A nanobody against a Flammeovirga HPt domain

The surface this nanobody covers on the HPt domain-containing protein from Flammeovirga is mostly helical. A hydrophobic strip of phenylalanine, leucine, isoleucine and valine lies between an acidic cluster and a mixture of lysines and glutamates.

The target sequence is: MLTDVDFDGLYDIADGDEEFLFSILLVIEKNLKEYPSEMTALLNNNAILEFGKKAHKLKSSTAYLGHQELEELLIFMEDALNHEKTELEEKLKQLTMLSEAVLVNIHKKIEELS

The starting nanobody is: EVQLVESGGGLVQPGGSLTLSCAASGFTDGIVYMAWYRQAPGKKRELVAGISIYGYTRYMDSVKGRFTISRDNAKNSVYLQMNSLRAEDTAVYYCATLSSSVTFISRDENYLWGQGTLVTVSS

This is the structural model for those sequences.
């Protein structure tokens, strides 16, 4: 089970285009920095459908990172209508911690391509 | 609706300088990345320089040390300072922006493009 970011998937979709890879990583970086806070606000306002949609979008942008734990959290949270609010709050705490850890690896790769 | 307006192109002698500007307006999402691309006749469009919303930059090798990209987030504007210009820098320069809502299909489909500004480096 993968616990670290695996950039092979991103390299595959970029097909050797480092400029494209760089741009994809910038999108992933912004979404990992911003979505956990946005999802927290949505949950606090009981906007559960929008919470699930935001989780789906984050899952889509991070799908090629090869990070199974992050993917499993996002799968759970995109199905938000079928879970209790307290469950979603717990998963969101985990997402926040994982996003910070994943961002370390994203920042390293961005720096390598800069 | 996002619109991009480039300015600052023109005719300049080898060794000279120009500053390109691009102002983005009508945006509804954050602009993650602003970049300058260029296209010379008969060649593919290529990245010249780009800058992320958080300040990370990327330059093509041939312009490193001569060109500097900067952005003003309050004005949603990106600038390209071009120094020590050479004949091979002659091209149409395009401003490009990237939002956070991309689908990872292709670079050209993910970006919003300006109409371009011509830079000619000639004696």
């Amino acid at each position: 089970m993968l616990t670290d970011v695996d950039f092979d998937g991103l390299y595959d979709i970029a097909d050797g285009d480092e400029e494209f890879l760089f741009s994809i990583l910038l999108v992933i970086e912004k979404n990992l920095k911003e979505y956990p806070s946005e999802m927290t606000a949505l949950l606090n306002n009981n906007a559960i459908l929008e919470f699930g949609k935001k989780a789906h979008k984050l899952k889509s942008s991070t799908a090629y990172l090869g990070h199974q734990e992050l993917e499993e959290l996002l799968i759970f949270m995109e199905d938000a209508l079928n879970h209790e609010k307290t469950e979603l709050e717990e998963k969101l705490k985990q997402l926040t911690m994982l996003s910070e850890a994943v961002l370390v690896n994203i920042h390293k790769k961005i720096e390598e391509l800069s | 609706e996002v619109q991009l307006v480039e300015s600052g192109g023109g005719l300049v002698q080898p060794g000279g300088s120009l500053t390109l500007s691009c102002a983005a307006s009508g945006f509804t999402d954050g602009i993650v990345y602003m970049a300058w691309y260029r296209q010379a006749p008969g060649k593919k469009r290529e990245l010249v320089a780009g800058i992320s919303i958080y300040g990370y930059t990327r330059y093509m090798d041939s312009v490193k040390g001569r060109f500097t990209i900067s952005r003003d987030n309050a004005k949603n504007s990106v600038y390209l300072q071009m120094n020590s210009l050479r004949a091979e820098d002659t091209a149409v320069y395009y401003c490009a922006t990237l939002s956070s809502s991309v689908t990872f299909i292709s670079r050209d489909e993910n970006y919003l493009w300006g109409q371009g500004t011509l830079v000619t480096v000639s004696s």

Every structure and binding outcome here is computed, with nothing measured. Residues are numbered sequentially along each chain, without an antibody numbering scheme. Mutations are always in the binder, and each mutant is built on and compared with the template, the best design so far.

Once Arg107Tyr and Tyr111Thr are introduced, the nanobody becomes a weaker binder in the prediction. In CDR3, Arg107 lies against target Phe20 and forms a salt bridge with Asp17; tyrosine keeps only the Phe20 contact. Thr111 gives up the old ring's contact with target Ser23, and binder Leu98 loses target Val27. Either the lost charge pair or the thinner packing could be responsible.

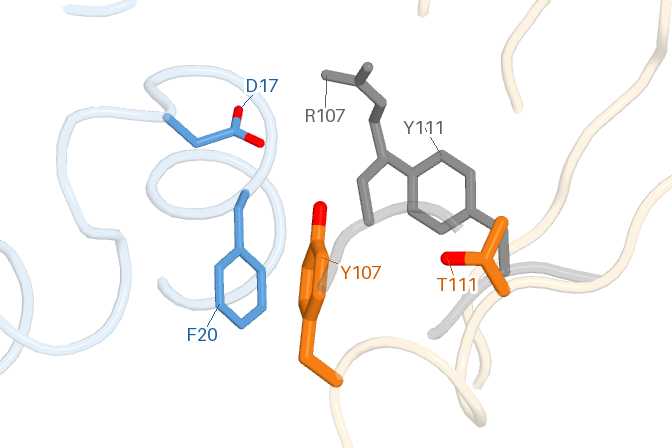
Arg107Tyr and Tyr111Thr near target Asp17 and Phe20, with the old binder laid onto the new pose, old side chains gray, new ones orange and target residues blue. The close-ups each come from a single predicted structure, whose polar contacts are dashed; the text goes by what most predictions agree on, which may be fewer bonds.

The Ser100Ala and Val102Thr substitutions enhance predicted affinity for the target. Ser100 in CDR3 only grazes target Val27, Lys30 and Asn31, whereas alanine settles against Lys30 and makes a backbone hydrogen bond to Asn31. Thr102, like valine, just brushes target Val27. A closer fit of the loop may outweigh binder Tyr54's lost contacts with target Lys30 and Glu34, though neither mutation is tested alone. Both enter the template.

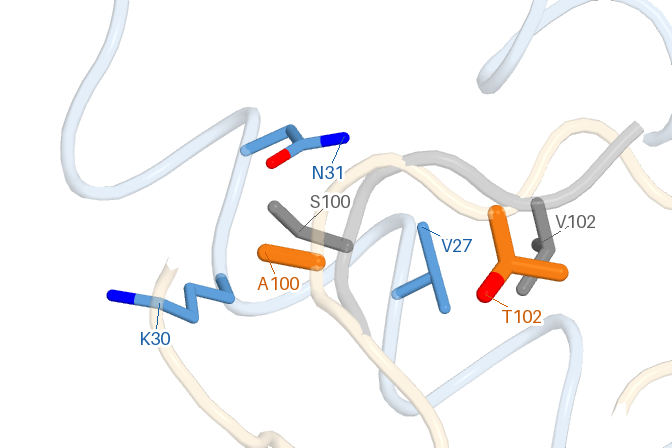
Ser100Ala and Val102Thr beside target Val27, Lys30 and Asn31.

The Tyr56Phe and Tyr111Asn mutant is expected to bind far less avidly than the template. Tyr56 in CDR2 rests on target Phe22, Ile110 and Glu111, while binder Tyr111 now hydrogen-bonds to target Glu19. The mutant loses both hydroxyls and one ring. It cannot be placed reliably on the target, so which loss matters is unclear.

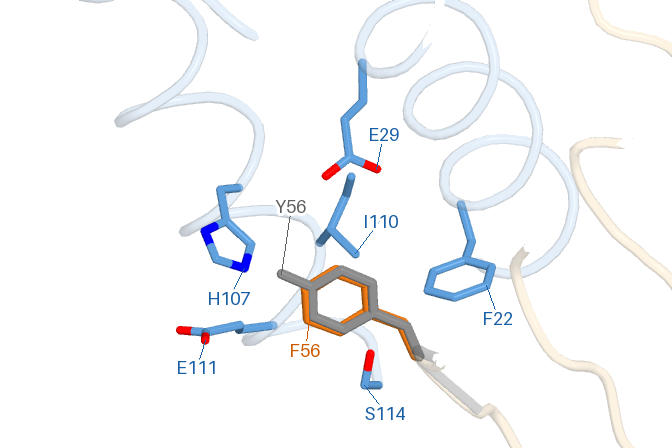
Tyr56Phe with target Phe22, Ile110, Glu111 and their neighbours.

For the Val32Ile and Arg58Lys variant, computed affinity falls sharply. Val32 in CDR1 sits against target Leu26 and Lys30. Arg58 in CDR2 touches target Glu18 and Phe22, pairs with Glu19 and hydrogen-bonds to the Leu113 backbone. Lysine keeps the charge without arginine's broad array of donors, and isoleucine may crowd its site, but there is no dependable pose to check either idea.

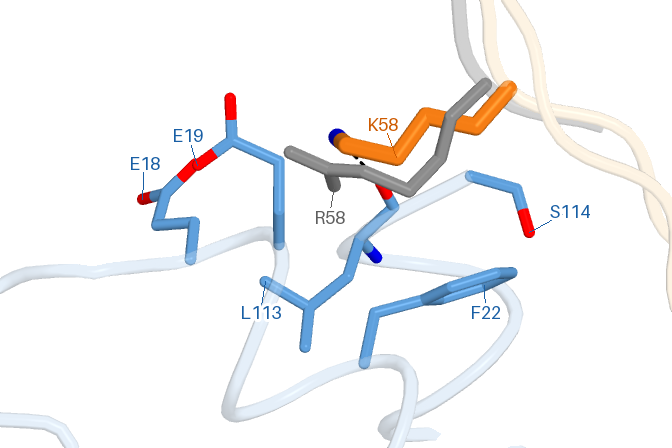
Arg58Lys among target Glu18, Glu19, Phe22, Leu113 and Ser114.

The Tyr33Trp and Asn110Glu variant is modelled as a weaker binder than the template. In CDR1, tryptophan retains Tyr33's contacts with target Phe22 and Leu26 but loses its hydrogen bond and packing with Glu19. Glu110 in CDR3 gives up a marginal contact with target Phe20. Binder Arg58 also loses its salt bridge to Glu19, so leaving that carboxylate without these partners may cost more than a new hydrogen bond from binder Tyr56 to target Glu29 repays.

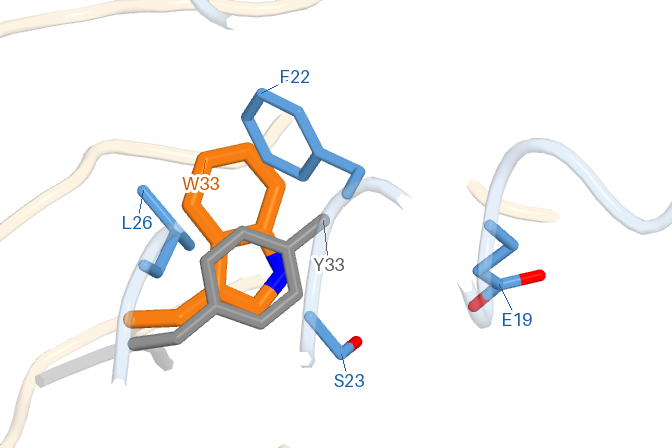
Tyr33Trp with target Glu19, Phe22, Ser23 and Leu26.

Let's talk about Tyr54Leu with Tyr111Phe. The pair is predicted to hurt binding badly. Tyr54 in CDR2 lies along target Glu29 and Lys33, which leucine scarcely reaches. Phe111 touches target Ser23 but has no hydroxyl to offer Glu19. Again a bond to that glutamate disappears, although the reduced packing at position 54 could matter as much.

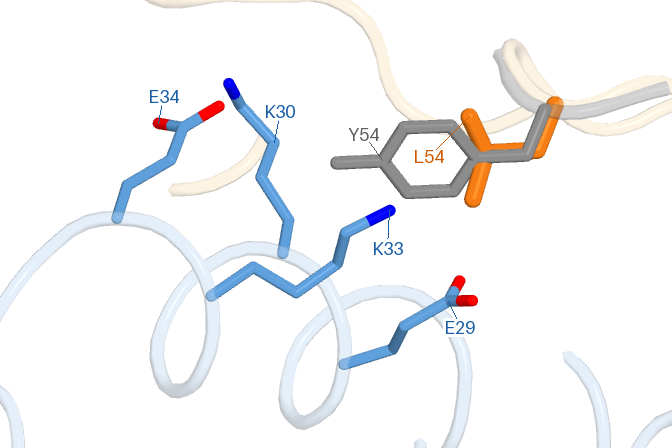
Tyr54Leu beside target Glu29, Lys30, Lys33 and Glu34.

Once Tyr56Pro and Arg58Glu are introduced, predicted binding becomes much weaker, and no trustworthy pose emerges. Proline removes the ring that covers target Phe22 and Ile110 and constrains the CDR2 backbone. Glutamate puts a negative charge where arginine meets target Glu18 and Glu19, so repulsion is a plausible contributor.

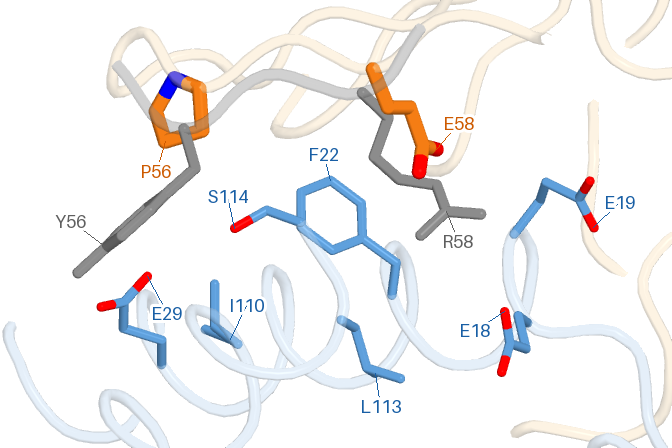
Arg58Glu and Tyr56Pro with target residues including Glu18, Glu19, Phe22 and Ile110.

The Arg58Asn and Phe104Tyr substitutions greatly reduce computed affinity. Asparagine is short and neutral, and cannot replace the salt bridge to target Glu19. Phe104 in CDR3 occupies a largely nonpolar patch of target Phe20, Ser23, Ile24 and Val27, where a hydroxyl might be costly to bury. The mutant's placement is too uncertain to separate these explanations.

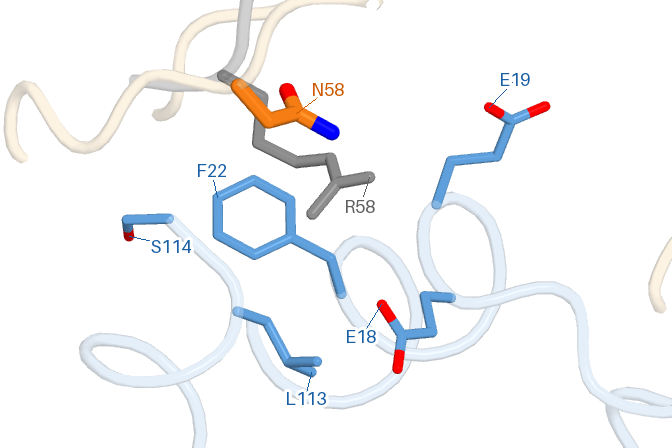
Arg58Asn near target Glu18, Glu19, Phe22 and Leu113.

The Ser99Tyr and Thr103Trp mutant is expected to bind less avidly than the template. These large CDR3 rings find little to hold: Tyr99 loses serine's faint contact with target Val27, and Trp103 only skims Tyr64, where threonine had no steady partner. Packing shifts elsewhere, with gains as well as losses, including that of binder Ala100 against target Lys30. The contacts give no single clear cause.

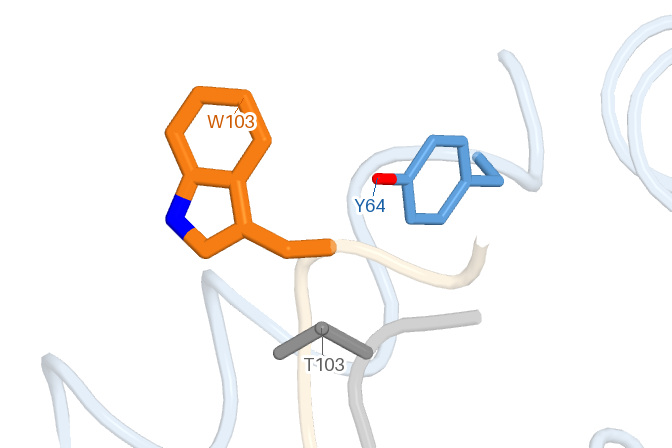
Thr103Trp near target Tyr64, with the old binder laid onto the new pose.

For the Ala100Glu and Tyr111Pro variant, predicted affinity falls steeply. Glu100 keeps the backbone bond to target Asn31 and adds a salt bridge to Lys30 and a hydrogen bond to Tyr35, but it also approaches the target's Glu34 and Glu38. Pro111 loses the bond to target Glu19 and may distort CDR3. Those penalties seem to outweigh the attractive new contacts.

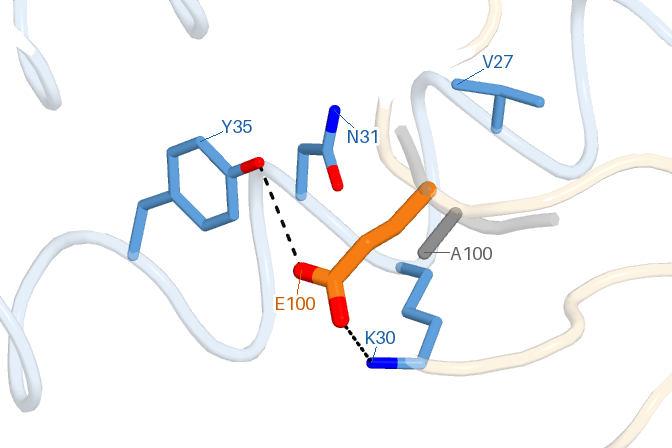
Ala100Glu with target Val27, Lys30, Asn31 and Tyr35.

The Leu98Thr and Ser106Ile variant is computed to be a much weaker binder than the template. Leu98 in CDR3 spans target Ser23 and Val27, while the shorter threonine hardly reaches Ser23. Ile106 makes no more than serine's glancing contact with target Phe20. Hydrophobic packing appears to be lost with little compensation, although binder Asn110 does close onto Phe20.

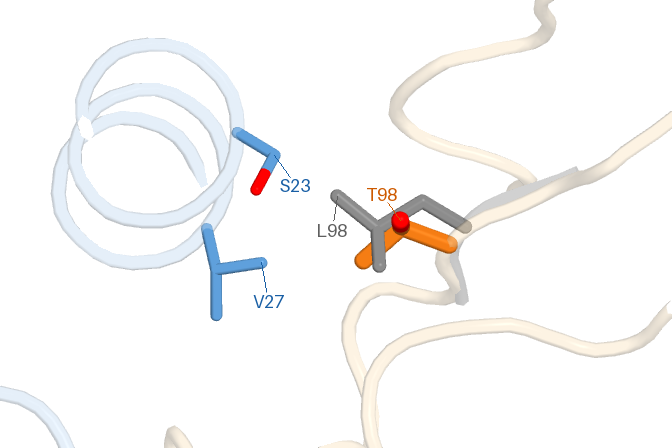
Leu98Thr beside target Ser23 and Val27.

Let's talk about Ile105Ser with Asn110Ser. Together they help predicted binding. Ile105 in CDR3 has no steady target contact, whereas serine lightly touches Ile13 and Phe20, and Ser110 turns a marginal contact with target Phe20 into real packing. Binder Asp29 gains a salt bridge to target Lys57, and binder Val32 reaches target Val27. Smaller side chains may let the loop seat better, even though binder Tyr33 lets go of target Glu19. Both serines join the template.

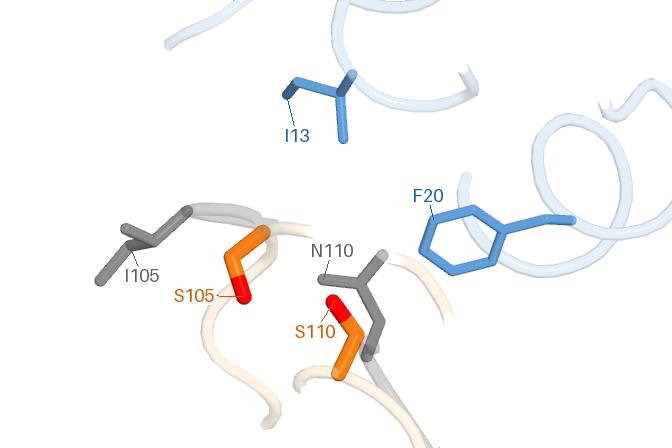
Ile105Ser and Asn110Ser near target Ile13 and Phe20, with the old binder laid onto the new pose.

Once Tyr56Lys and Phe104Asn are introduced, the nanobody is predicted to become a far weaker binder. In the current template, Tyr56 covers target Phe22, Leu26 and Ile110, and Phe104 meets target Ile24, Val27, Ile28 and Ser61. Polar replacements probably suit these greasy patches poorly, but the model settles on no convincing complex.

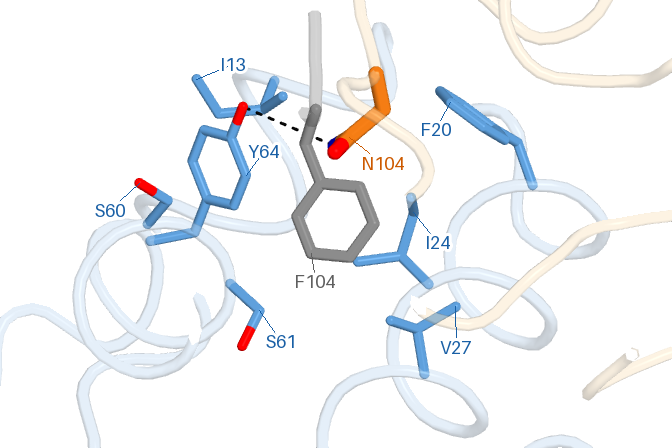
Phe104Asn with target residues including Ile24, Val27, Ser61 and Tyr64.

The Arg58Lys and Ala100Pro substitutions strongly reduce modelled affinity. Lys58 keeps the salt bridge to target Glu19 and the contact with Phe22 but misses the Leu113 backbone. Pro100, which has no amide hydrogen, loses the backbone bond to target Asn31. The bridge from binder Asp29 to target Lys57 also goes. This suggests that the hydrogen bonds involving backbone matter, without telling us which matters more.

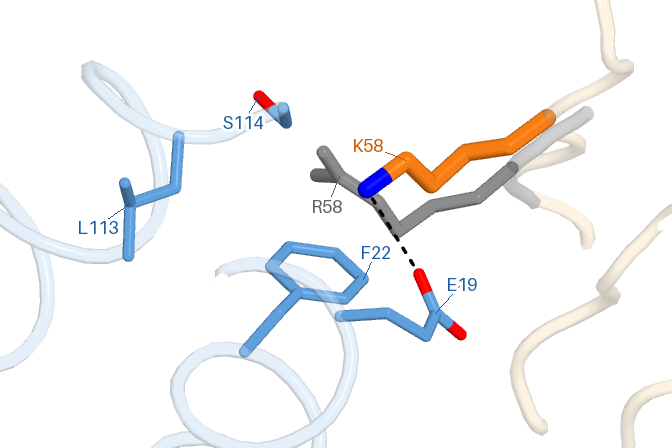
Arg58Lys beside target Glu19, Phe22, Leu113 and Ser114.

The Tyr54Arg, Leu98Thr and Phe104Ile mutant is expected to bind more avidly than the template. Arg54 trades packing against target Glu29 and Lys30 for a salt bridge to Glu29, despite nearby Lys33. Thr98 loses target Val27 but now rests on Ser23 and hydrogen-bonds to its backbone. Ile104 stays on target Ile24, Ile28 and Ser61, exchanging Val27 for Tyr64. Binder Tyr33 regains target Glu19 and framework Tyr37 bonds to target Asp17, though the Lys57 bridge is lost. Leu98Thr fared badly alongside Ser106Ile, so its effect may depend on its surroundings. All three mutations are carried forward, with the credit shared.

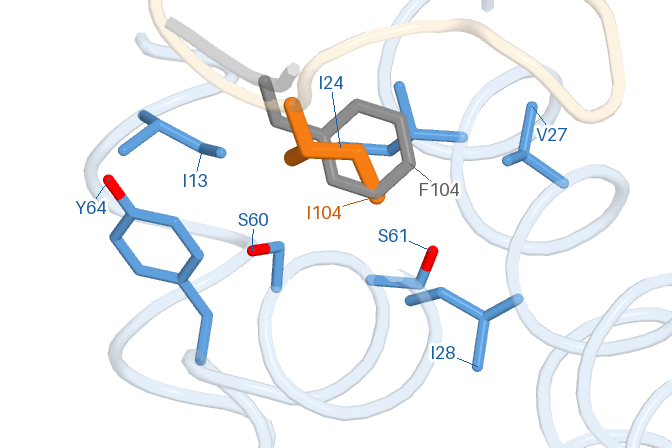
Phe104Ile among target residues including Ile24, Val27, Ile28, Ser61 and Tyr64.

For the Tyr33Met and Arg54Leu variant, predicted affinity falls far below the template's. Tyr33 contacts target Glu19, Phe22, Ser23 and Leu26, and methionine has neither its ring nor the hydroxyl that bonds to Glu19. Leucine cannot keep Arg54's salt bridge to target Glu29. Both losses are plausible causes, though no reliable pose confirms them, and the template stands.

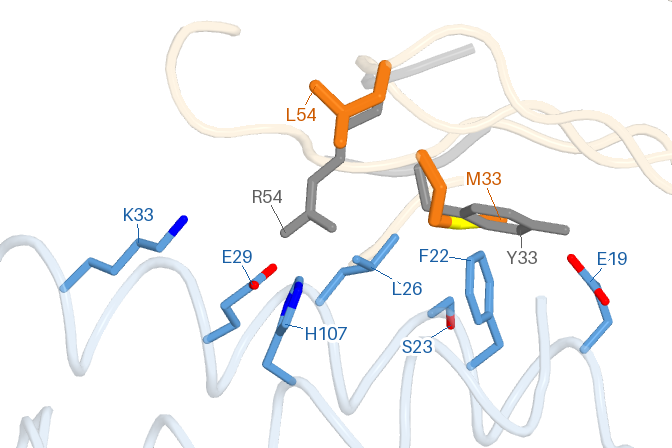
Tyr33Met and Arg54Leu near target Glu19, Phe22, Leu26, Glu29 and Lys33, with the variant laid onto the earlier design's pose.

The best design overall carries Tyr54Arg, Leu98Thr, Ser100Ala, Val102Thr, Phe104Ile, Ile105Ser and Asn110Ser. It is predicted to bind far better than the starting nanobody, through a confidently modelled interface.

Its sequence is: EVQLVESGGGLVQPGGSLTLSCAASGFTDGIVYMAWYRQAPGKKRELVAGISIRGYTRYMDSVKGRFTISRDNAKNSVYLQMNSLRAEDTAVYYCATTSASTTISSRDESYLWGQGTLVTVSS

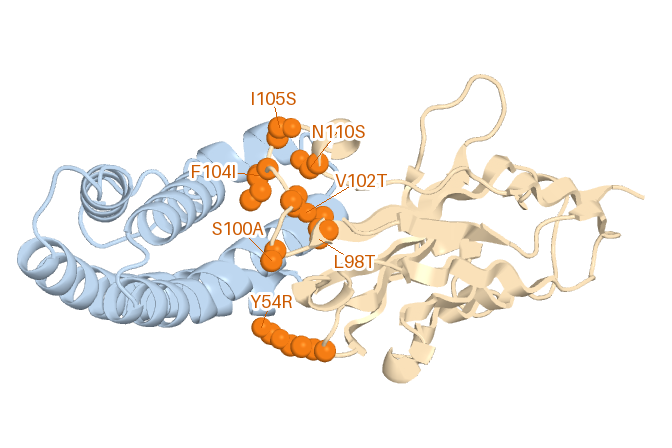
The whole final complex, with the target pale blue, the binder pale orange and side chains that differ from the start as orange spheres.

Because the mutations always come in groups, preferences at single positions remain inferences. At the target's acidic cluster of Asp17, Glu18 and Glu19, the predictions favor binder arginines at 58 and 107, supported by the hydroxyls of Tyr33 and Tyr37, with Arg58 also reaching the backbone of target Leu113. Over the hydrophobic strip they favor binder Val32, the rings of Tyr33 and Tyr56, and a nonpolar residue such as isoleucine at 104. Small residues suit binder positions 100, 105 and 110, with the backbone at 100 free to bond to target Asn31. Arginine at 54, facing target Glu29, and threonine at 98, facing target Ser23, do well in combination with Ile104. Tyrosine is worth keeping at binder position 111, since every mutant that replaces it fares worse.

The predictions disfavor designs that replace binder Arg58, even with lysine, or put leucine at 54, polar side chains at 104 or proline at contact positions. They also disfavor acidic residues near the target's glutamates, and bulky CDR3 side chains where there is little surface for them to rest on.